# Reading the interface of a nanobody against LYR motif-containing protein 9

The starting design is a 115-residue nanobody (VHH) modelled against a largely helical site on LYR motif-containing protein 9 from Echeneis naucrates.

Target: MSPLAGAQLIHTPVQLYRYLLRCCKLLPTPAMQHHYRHAIRQGYRSHSDEDDPERIQMIIQRAITDADWILDKVRMTSI

Starting nanobody: QVQLVESGGGLVQAGGSLRLSCAASGFDLSLYRVYWYRQAPGKEREWVAAIGSFLSVTEYADSVKGRFTISRDNAKNTVYLQMNSLKPEDTAVYYCYVDSDDGYWGQGTQVTVSA

Modelled complex:
């Protein structure tokens, strides 16, 4: 389940970046937010040479599912 | 042709170590979250560890935390599970699972830990 409305409207790396930052604000502590921002930077760095449009779309969709997975885990722990 | 092949299982004494590998062919493993599961005889398959794709965050079941380490080598299209301080209750068939649209399981590799 996507953590935020509008996840299905994300089609570009810039849109993904903004979405991941919105997801980051949902994390309960500054330490977790800092760790998540680092993970975002590493993901962009490791895919920086990608130029195939189909692969870029796959990467975007996988990044959205990673964010959802992280937020679901935090919600289960934070109850 | 899409395949996941686990390897590295075997017989080891308690306190020992094994490293499991999950090698993918026919697709790019770096795009997917990868899980390790295990199944002991007469029990349901249980989750052990996971590693994210774009966001490379690792997670572990409480029963293996501190003893097992999941890692990824995208150049080799492979995910590893380093298992240290093994216990007889770790005895199981270990499976990797790729969280893709179709979902793929490997064939499994047997780990047996003797007392």
């Amino acid at each position: 389940m996507s953590p935020l409305a509008g996840a299905q409207l994300i089609h570009t790396p810039v849109q993904l970046y903004r979405y991941l930052l919105r997801c980051c604000k949902l994390l309960p502590t500054p330490a977790m937010q800092h760790h998540y921002r680092h993970a975002i930077r590493q993901g962009y760095r490791s895919h920086s040479d990608e130029d195939d449009p189909e692969r870029i779309q796959m990467i975007i969709q996988r990044a959205i599912t990673d964010a959802d997975w992280i937020l679901d885990k935090v919600r289960m722990t934070s109850i | 042709q899409v395949q996941l092949v686990e390897s590295g299982g075997g017989l080891v004494q308690a306190g020992g170590s094994l490293r499991l590998s999950c090698a993918a062919s026919g697709f790019d493993l770096s795009l997917y979250r990868v899980y390790w599961y295990r199944q002991a005889p007469g029990k349901e398959r249980e989750w052990v560890a996971a590693i994210g794709s774009f966001l490379s965050v690792t997670e572990y079941a409480d029963s293996v935390k501190g003893r097992f380490t999941i890692s990824r080598d995208n150049a080799k299209n492979t995910v590893y599970l380093q298992m240290n301080s093994l216990k007889p209750e770790d005895t199981a068939v270990y499976y990797c699972y790729v969280d893709s649209d179709d979902g793929y399981w490997g064939q499994g590799t047997q780990v047996t830990v003797s007392a």

Numbering is sequential along each chain, not by an antibody scheme. In the binder's CDR1, Asp28 forms a salt bridge with target Arg55, Leu31 and Tyr32 rest on the helix carrying target Met58 and Arg62, and Arg33 pairs with target Asp66. In CDR2, Ser53 hydrogen-bonds to that same aspartate, Phe54 and Leu55 lie among target helices, and Ala50, Val57 and Glu59 cover the area around target Trp69 and Ile70.

Every structure and effect described here comes from computational prediction, not measurement. Each mutant carries swaps in the binder and is compared with the current lead, the best design up to that point.

## Tyr32Trp

Problem: Tyr32 in CDR1 lies against target Arg62. Would tryptophan here compromise the binder's hold?

Solution: Unlikely; the hold is predicted to tighten, and Trp32 enters the lead. It meets the same arginine, probably offering a broader aromatic face to the positive side chain.

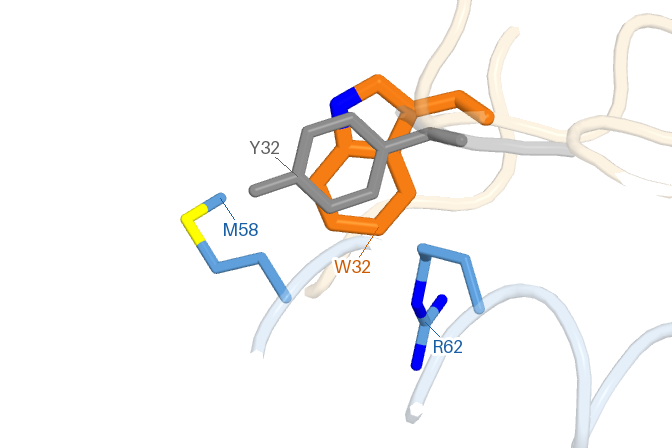
Tyr32Trp beside target Met58 and Arg62, with the old side chain gray, the new one orange and target residues blue. Dashes in these pictures mark polar contacts in a single prediction; the text follows the consensus of the predictions, so the two can differ.

## Ser56Asp

Problem: Ser56 in CDR2 only grazes target Ala39. Should Ser56Asp go into an affinity-maturation round?

Solution: No; it seems to undermine predicted binding. Asp56 finds no lasting partner, so the contacts explain little. An unpaired charge beside a nonpolar patch may be costly.

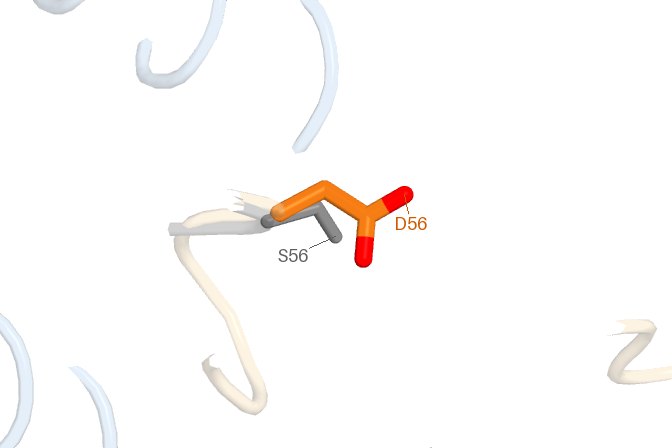
Ser56Asp, with no target residue close enough to be drawn.

## Gly52Val

Problem: Gly52 in CDR2 brushes target Asp66 and Trp69. Could valine give a tighter hold?

Solution: No, the modelled hold is looser. Val52 presses against target Asp66, Trp69 and Ile70, and binder Val57 and Glu59 reach target Tyr36. However, binder Leu55 loses target Leu20, Tyr36 and its backbone hydrogen bond to Asp66. The added bulk seems to shift this version of the loop.

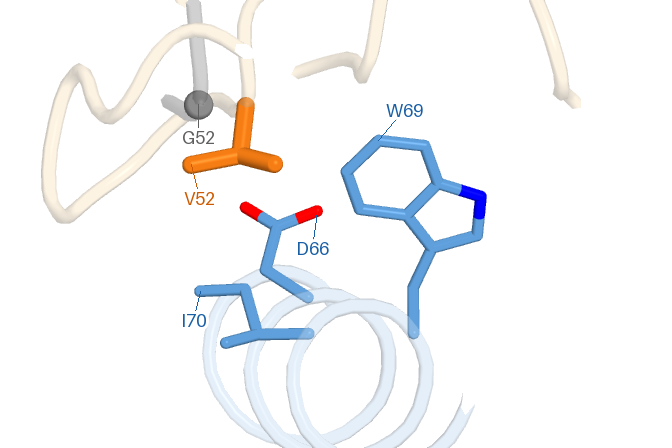
Gly52Val with target Asp66, Trp69 and Ile70.

## Ser56Thr/Glu59Tyr

Problem: Ser56 skims target Ala39, while Glu59 lies along target Trp69 and Lys73. Could you say whether Ser56Thr/Glu59Tyr is a favourable change?

Solution: Yes, it is predicted to be favourable, and both swaps are kept. The partners are unchanged. A ring may suit the target's tryptophan and lysine stem better than glutamate does, but neither swap can be credited alone.

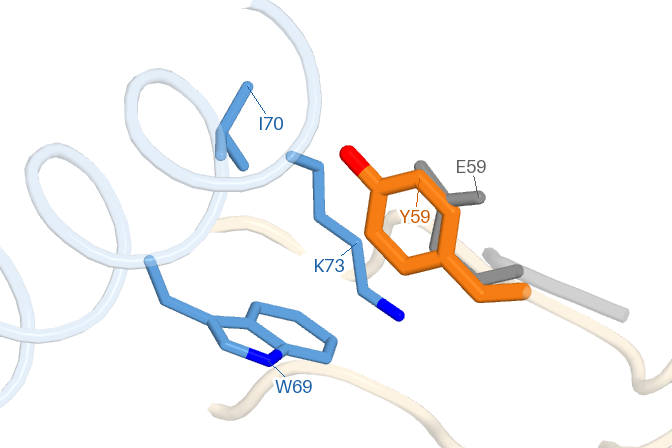
Glu59Tyr with target Trp69, Ile70 and Lys73.

## Phe54Val

Problem: Phe54 sits in a pocket lined by target Leu20, Gly43, Tyr44, His47, Ile59 and Ala63. Would valine compromise the hold?

Solution: Yes, severely, by the prediction. Val54 touches target Ile59, Arg62 and Ala63 and keeps the backbone bond to Asp66, but misses Leu20, Gly43, Tyr44 and His47. It is probably too short to fill the pocket.

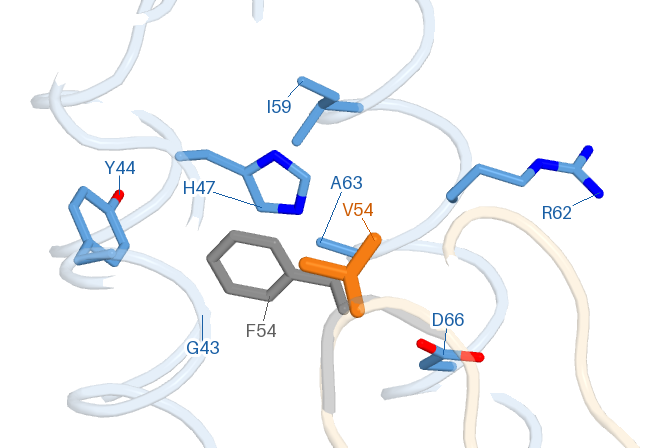
Phe54Val with target Gly43, Tyr44, His47, Ile59 and Ala63.

## Tyr59Phe

Problem: Tyr59 rests on target Trp69 and Lys73. Should Tyr59Phe go forward for maturation?

Solution: Yes; it seems to boost predicted binding, and Phe59 joins the lead. The ring now also reaches target Ile70 and Val74. In this loop, dropping the hydroxyl apparently lets it settle further onto nonpolar surface.

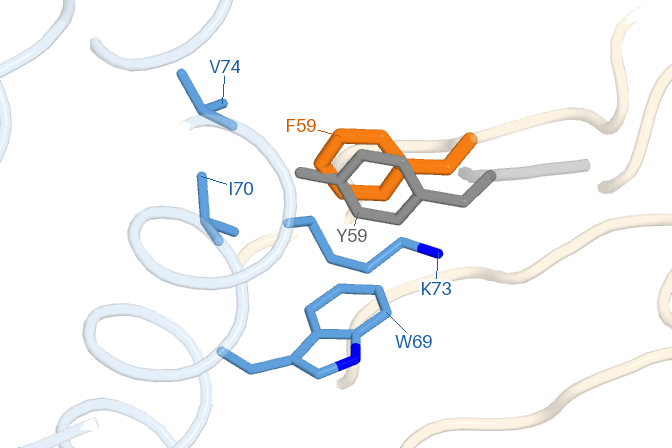
Tyr59Phe with target Trp69, Ile70, Lys73 and Val74.

## Ser53Arg

Problem: Ser53 hydrogen-bonds to target Asp66 through both backbone and side chain. Could arginine tighten the hold?

Solution: No, a much looser hold is expected. Arg53 gains a salt bridge to target Asp66 and a hydrogen bond to Thr65, but crowds the like-charged Arg62. Binder Trp32 loses that arginine, and binder Asp28 loses target Arg55. The new salt bridge probably cannot repay the disruption to CDR1.

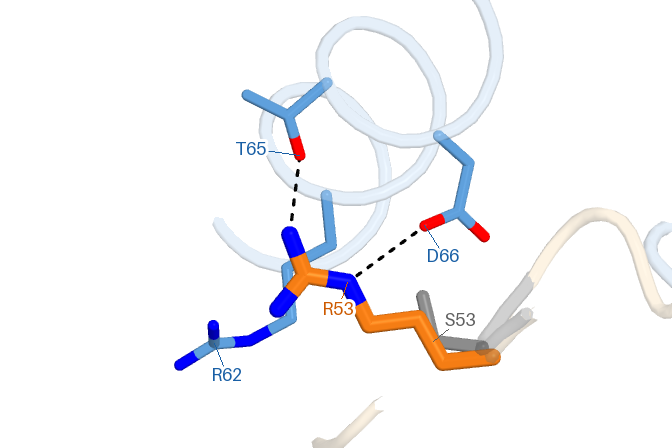
Ser53Arg with target Arg62, Thr65 and Asp66.

## Leu29Ile/Trp32Tyr/Phe54Val/Phe59Glu

Problem: Leu29 has no regular target contact, Trp32 covers target Arg62, Phe54 fills its pocket, and Phe59 lies on the patch around target Trp69. Is swapping all four favourable?

Solution: No, it is predicted to be very unfavourable, and no reliable bound arrangement emerges. Phe54Val was already damaging alone and the swaps at 32 and 59 undo earlier gains, so the losses plausibly accumulate.

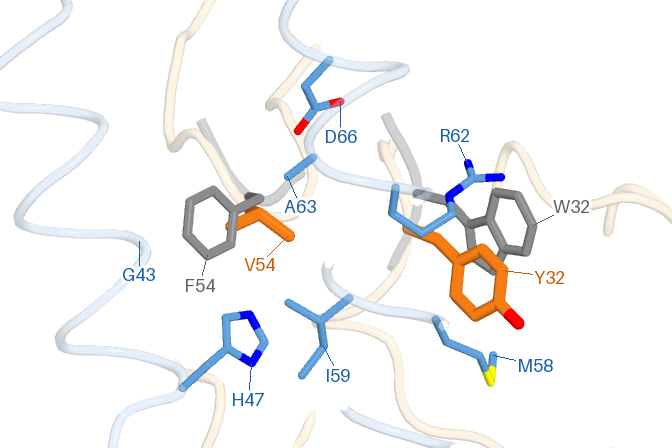
Phe54Val and Trp32Tyr with target Gly43, His47, Met58, Ile59 and Arg62.

## Gly52Val with Trp32, Thr56 and Phe59

Problem: Gly52 still brushes target Asp66 and Trp69, but the lead has gained Thr56 and Phe59. Would valine compromise the hold now?

Solution: Yes, the computed hold weakens greatly. Val52 again meets target Asp66, Trp69 and Ile70. Binder Leu31 loses target Arg62, Arg33 loses a hydrogen bond to target Thr65, and Phe54 loses its backbone bond to target Asp66. These neighbours seem to accommodate valine poorly.

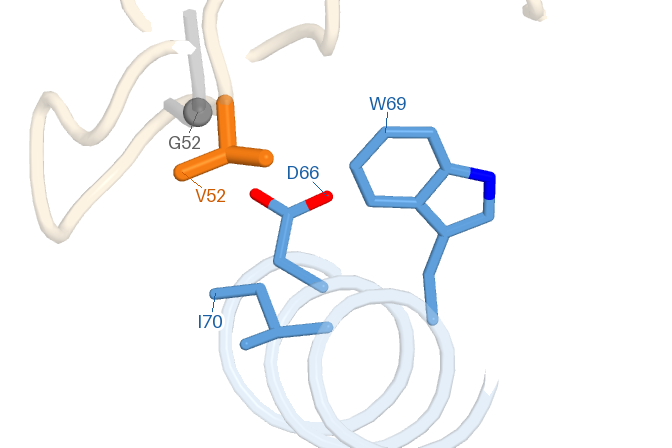
Gly52Val with target Asp66, Trp69 and Ile70.

## Val57Leu/Phe59Tyr

Problem: Val57 in CDR2 touches target Ile70, and Phe59 spans target Trp69, Ile70, Lys73 and Val74. Should Val57Leu/Phe59Tyr go into maturation?

Solution: No; the pair seems to weaken predicted binding. Leu57 extends to target His35, Tyr36 and Ala39, but Tyr59 gives up Lys73 and Val74, and binder Leu31 leaves target Arg62. The earlier comparison at 59 makes tyrosine the likelier cause.

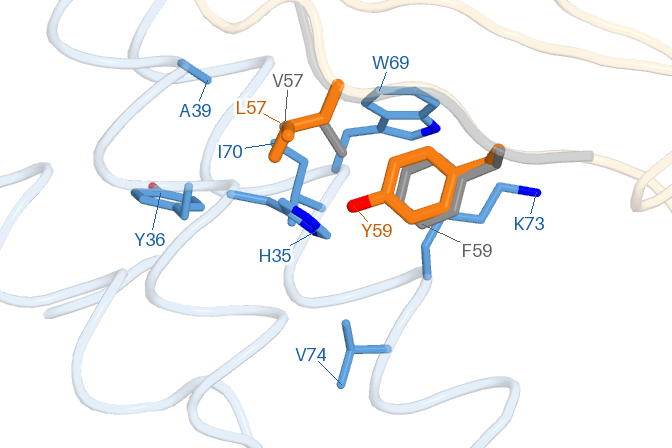
Val57Leu and Phe59Tyr with target His35, Tyr36, Ala39, Trp69, Ile70, Lys73 and Val74.

## Val57Leu

Problem: Val57 leans on target Ile70. Could leucine alone give a tighter hold?

Solution: No, the predicted hold stays similar, and the lead keeps valine. Leu57 adds target Tyr36 without evident benefit, which further implicates Tyr59 in the previous mutant.

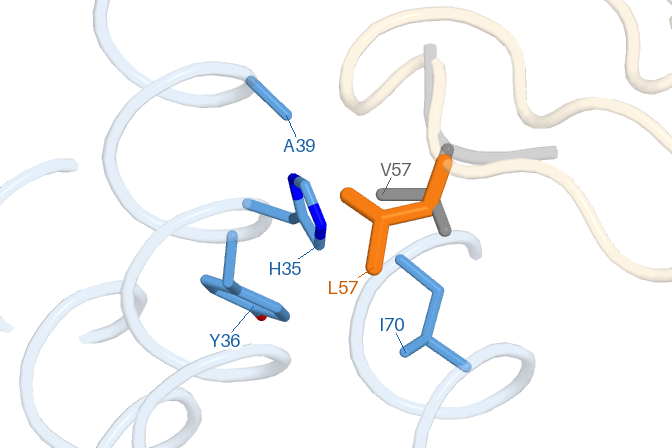
Val57Leu with target His35, Tyr36, Ala39 and Ile70.

## Arg33Ser

Problem: Arg33 forms a salt bridge with target Asp66, hydrogen-bonds to Thr65 and lies against Trp69, though close to the like-charged Arg62. May I ask whether serine is favourable here?

Solution: No, it is predicted to be strongly unfavourable, leaving no trustworthy model of the complex. Serine lacks both the reach and the charge, which presumably matter more than any repulsion relieved.

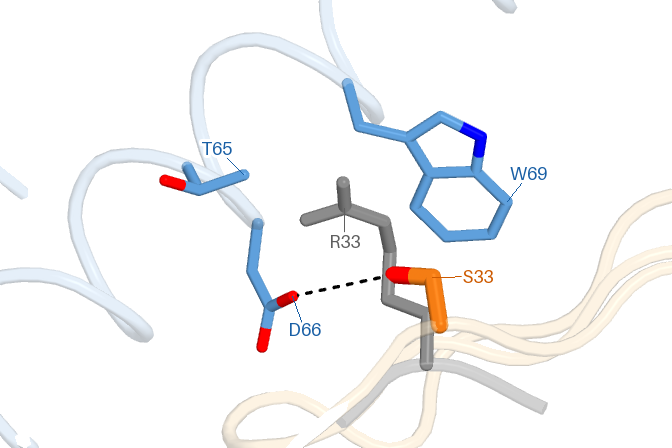
Arg33Ser with target Thr65, Asp66 and Trp69.

## Gly52Ala

Problem: Gly52 makes only glancing contact with target Asp66 and Trp69. Would adding one methyl group compromise the hold?

Solution: Yes, the expected loss is large. Ala52 touches target Trp69, and binder Leu55 loses target Ala67. Such small changes do not explain the size of the effect; this loop may depend on glycine's backbone freedom.

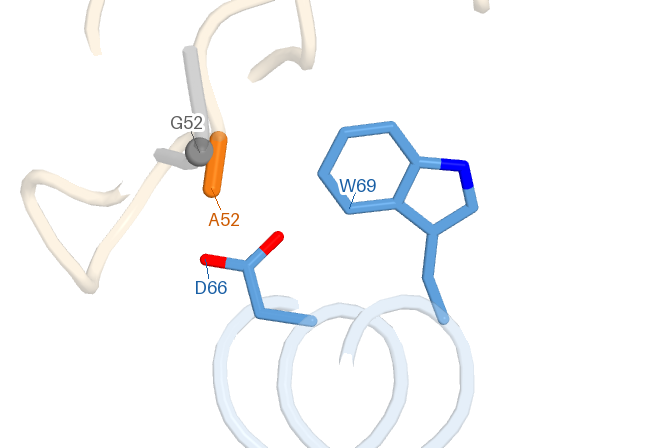
Gly52Ala with target Asp66 and Trp69.

## Leu29Ile/Phe59Tyr

Problem: Leu29 in CDR1 has no consistent target partner, while Phe59 covers target Trp69, Ile70, Lys73 and Val74. Should Leu29Ile/Phe59Tyr be taken into maturation?

Solution: No; predicted binding suffers. Ile29 also stays clear of the target, Tyr59 loses target Ile70 and Val74, and binder Leu31 slips off target Arg62. This fits a preference for phenylalanine in the current lead, although Ile29 may contribute.

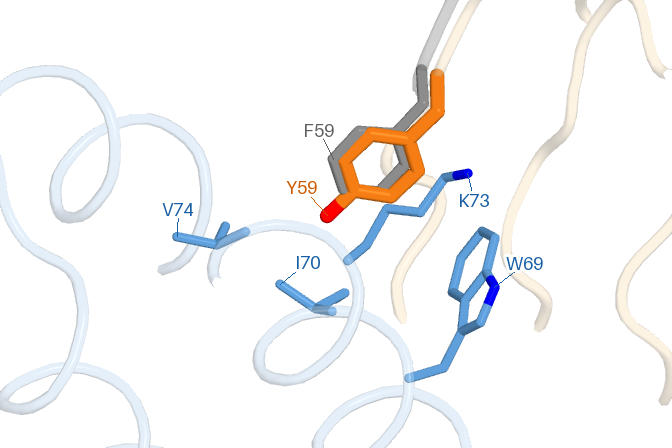
Phe59Tyr with target Trp69, Ile70, Lys73 and Val74.

## Leu55Ser

Problem: Leu55 nestles among target Leu20, Tyr36, Ala39, Ile40, Asp66, Ala67 and Ile70. Could serine give a tighter hold?

Solution: No, the modelled hold is far looser. Ser55 adds a hydrogen bond to target Asp66 but abandons Leu20, Ile40, Ala67 and Ile70, and binder Arg33 loses its salt bridge. A small polar group probably cannot replace leucine in this greasy hollow.

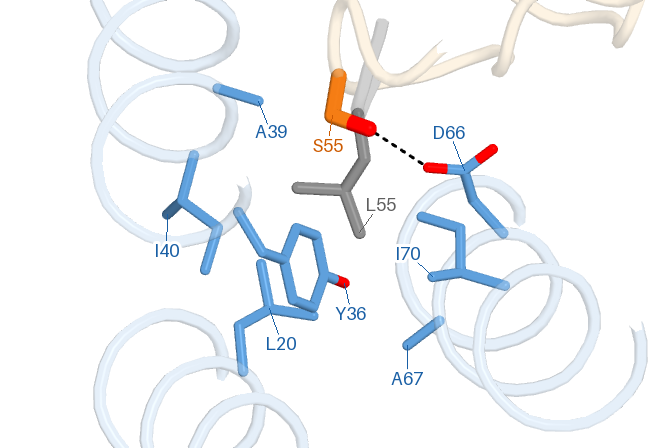
Leu55Ser with target Leu20, Tyr36, Ala39, Ile40, Asp66, Ala67 and Ile70.

## Ser30Asn/Ser53Arg/Leu55Phe/Thr56Val

Problem: Ser30 grazes target His47 and Arg55, Ser53 bonds to target Asp66, Leu55 fills its hollow, and Thr56 skims target Ala39. Would you call these four swaps favourable?

Solution: No, the prediction is far worse and gives no dependable placement of the binder. Ser53Arg, harmful alone, may be enough to explain this, so the other swaps cannot be judged.

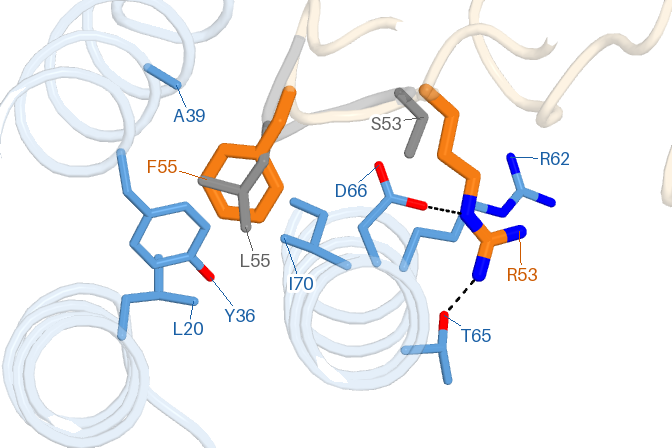
Leu55Phe and Ser53Arg with target Leu20, Tyr36, Ala39, Arg62, Thr65 and Asp66.

## Ser30Leu/Leu31Ile

Problem: Ser30 lightly touches target His47 and Arg55, and Leu31 rests on target Met58 and Arg62. Would Ser30Leu/Leu31Ile compromise the hold?

Solution: Yes, the hold is predicted to weaken. Leu30 gains firmer contact with target His47, while Ile31 keeps Met58 but loses Arg62. Isoleucine's different branching may fit less well, though the two effects cannot be separated.

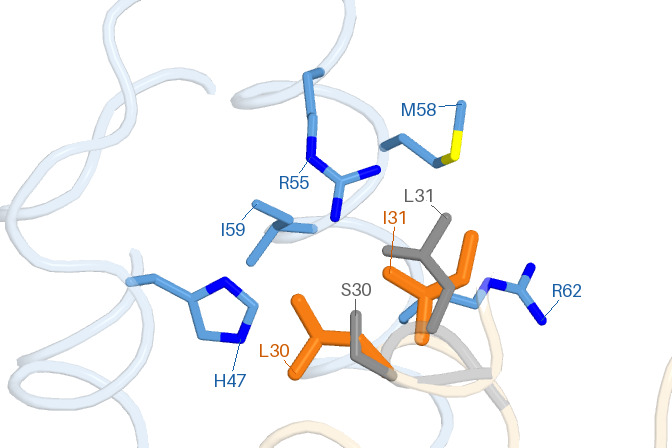
Ser30Leu and Leu31Ile with target His47, Arg55, Met58, Ile59 and Arg62.

## Leu29Ile/Gly52Val/Val57Leu/Phe59Tyr

Problem: Leu29 has no steady partner, Gly52 brushes target Asp66 and Trp69, Val57 touches target Ile70, and Phe59 spans the patch from target Trp69 to Val74. Should these four swaps go into maturation together?

Solution: Yes; they seem to boost predicted binding, and all enter the lead. Ile29 remains out of contact. Val52 meets target Asp66, Trp69 and Ile70, Leu57 moves to His35, Tyr36 and Ala39, and Tyr59 keeps Trp69 and Ile70. Binder Leu31 trades target Arg62 for Arg55.

None of these swaps had helped the Phe59 lead, and the hydrogen bonds lost with Gly52Val alone in that lead are lost here too. Perhaps Val52 takes over at target Ile70 while Leu57 grips the neighbouring helix, but no single swap earns the credit.

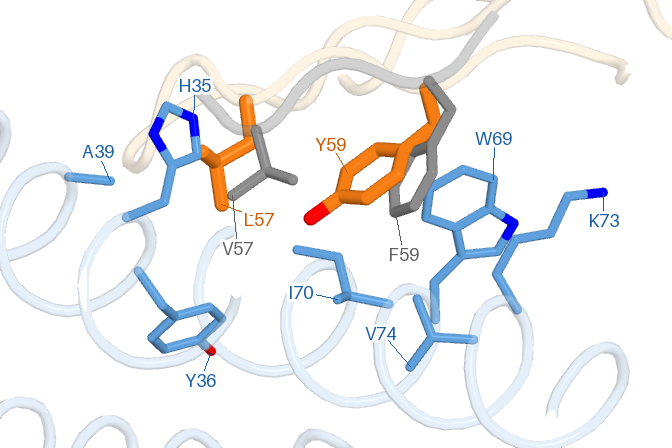
Phe59Tyr and Val57Leu with target His35, Tyr36, Ala39, Trp69 and Ile70.

## Val52Leu/Leu55Tyr

Problem: Val52 sits against target Asp66, Trp69 and Ile70, and Leu55 against target Leu20, Tyr36, Ala39 and Ile40. Could Val52Leu/Leu55Tyr tighten the hold?

Solution: No, the computed hold is much looser, and the lead stands. Leu52 keeps the same partners, while Tyr55 adds hydrogen bonds to target Tyr36 and the Ala63 backbone. The contacts do not explain the loss; overfilling or a buried hydroxyl might.

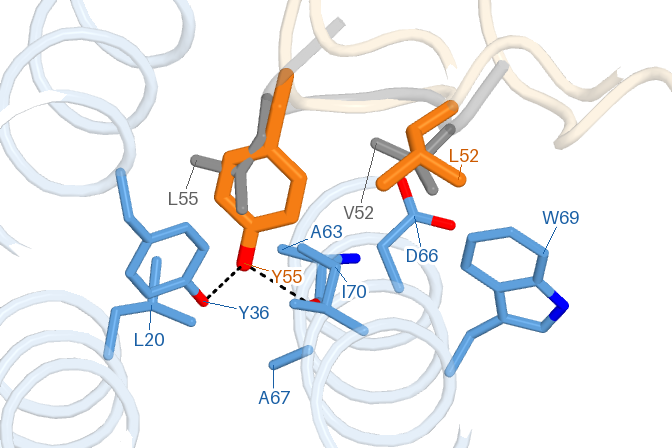
Val52Leu and Leu55Tyr with target Leu20, Tyr36, Ala63, Asp66, Trp69 and Ile70.

## The resulting design

The best design carries Leu29Ile/Tyr32Trp/Gly52Val/Ser56Thr/Val57Leu/Glu59Tyr. Its modelled interface is confident, and its predicted binding is far better than the start's.

Final nanobody: QVQLVESGGGLVQAGGSLRLSCAASGFDISLWRVYWYRQAPGKEREWVAAIVSFLTLTYYADSVKGRFTISRDNAKNTVYLQMNSLKPEDTAVYYCYVDSDDGYWGQGTQVTVSA

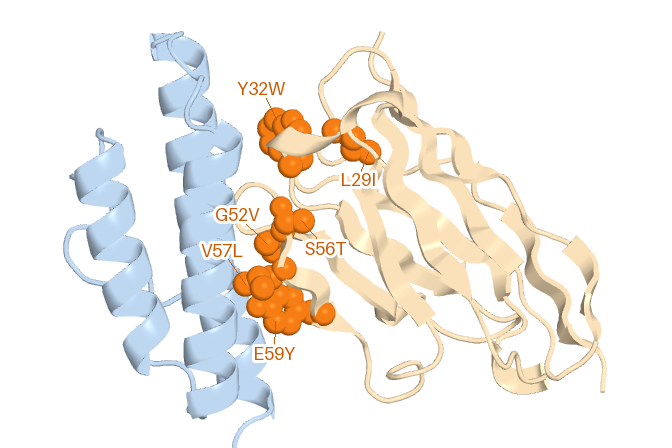
The final complex, with the target pale blue, the binder pale orange and side chains that differ from the start as orange spheres.

## What this target wants

The predictions favor nonpolar anchors beside a precise polar centre. Binder position 54 wants a large ring for the pocket around target Gly43, Tyr44 and His47, and position 55 wants leucine against target Leu20, Ala39 and Ile40. Target Asp66 is best served by a long, positive Arg33 and a small, hydrogen-bonding Ser53.

Around that core, the models favor tryptophan at 32 against target Arg62 and an aromatic residue at 59 against target Trp69 and Ile70. Asp28 keeps its salt bridge to target Arg55. Positions 52, 57 and 59 appear coupled: Gly52 works with Phe59, whereas Val52 paid off only alongside Ile29, Leu57 and Tyr59.

The predictions argue against shrinking Arg33, Phe54 or Leu55, placing arginine at 53 or aspartate at 56, and enlarging 52 on its own. Extra hydrogen bonds and salt bridges repeatedly accompanied weaker predicted binding, so each new contact is best weighed against what it displaces.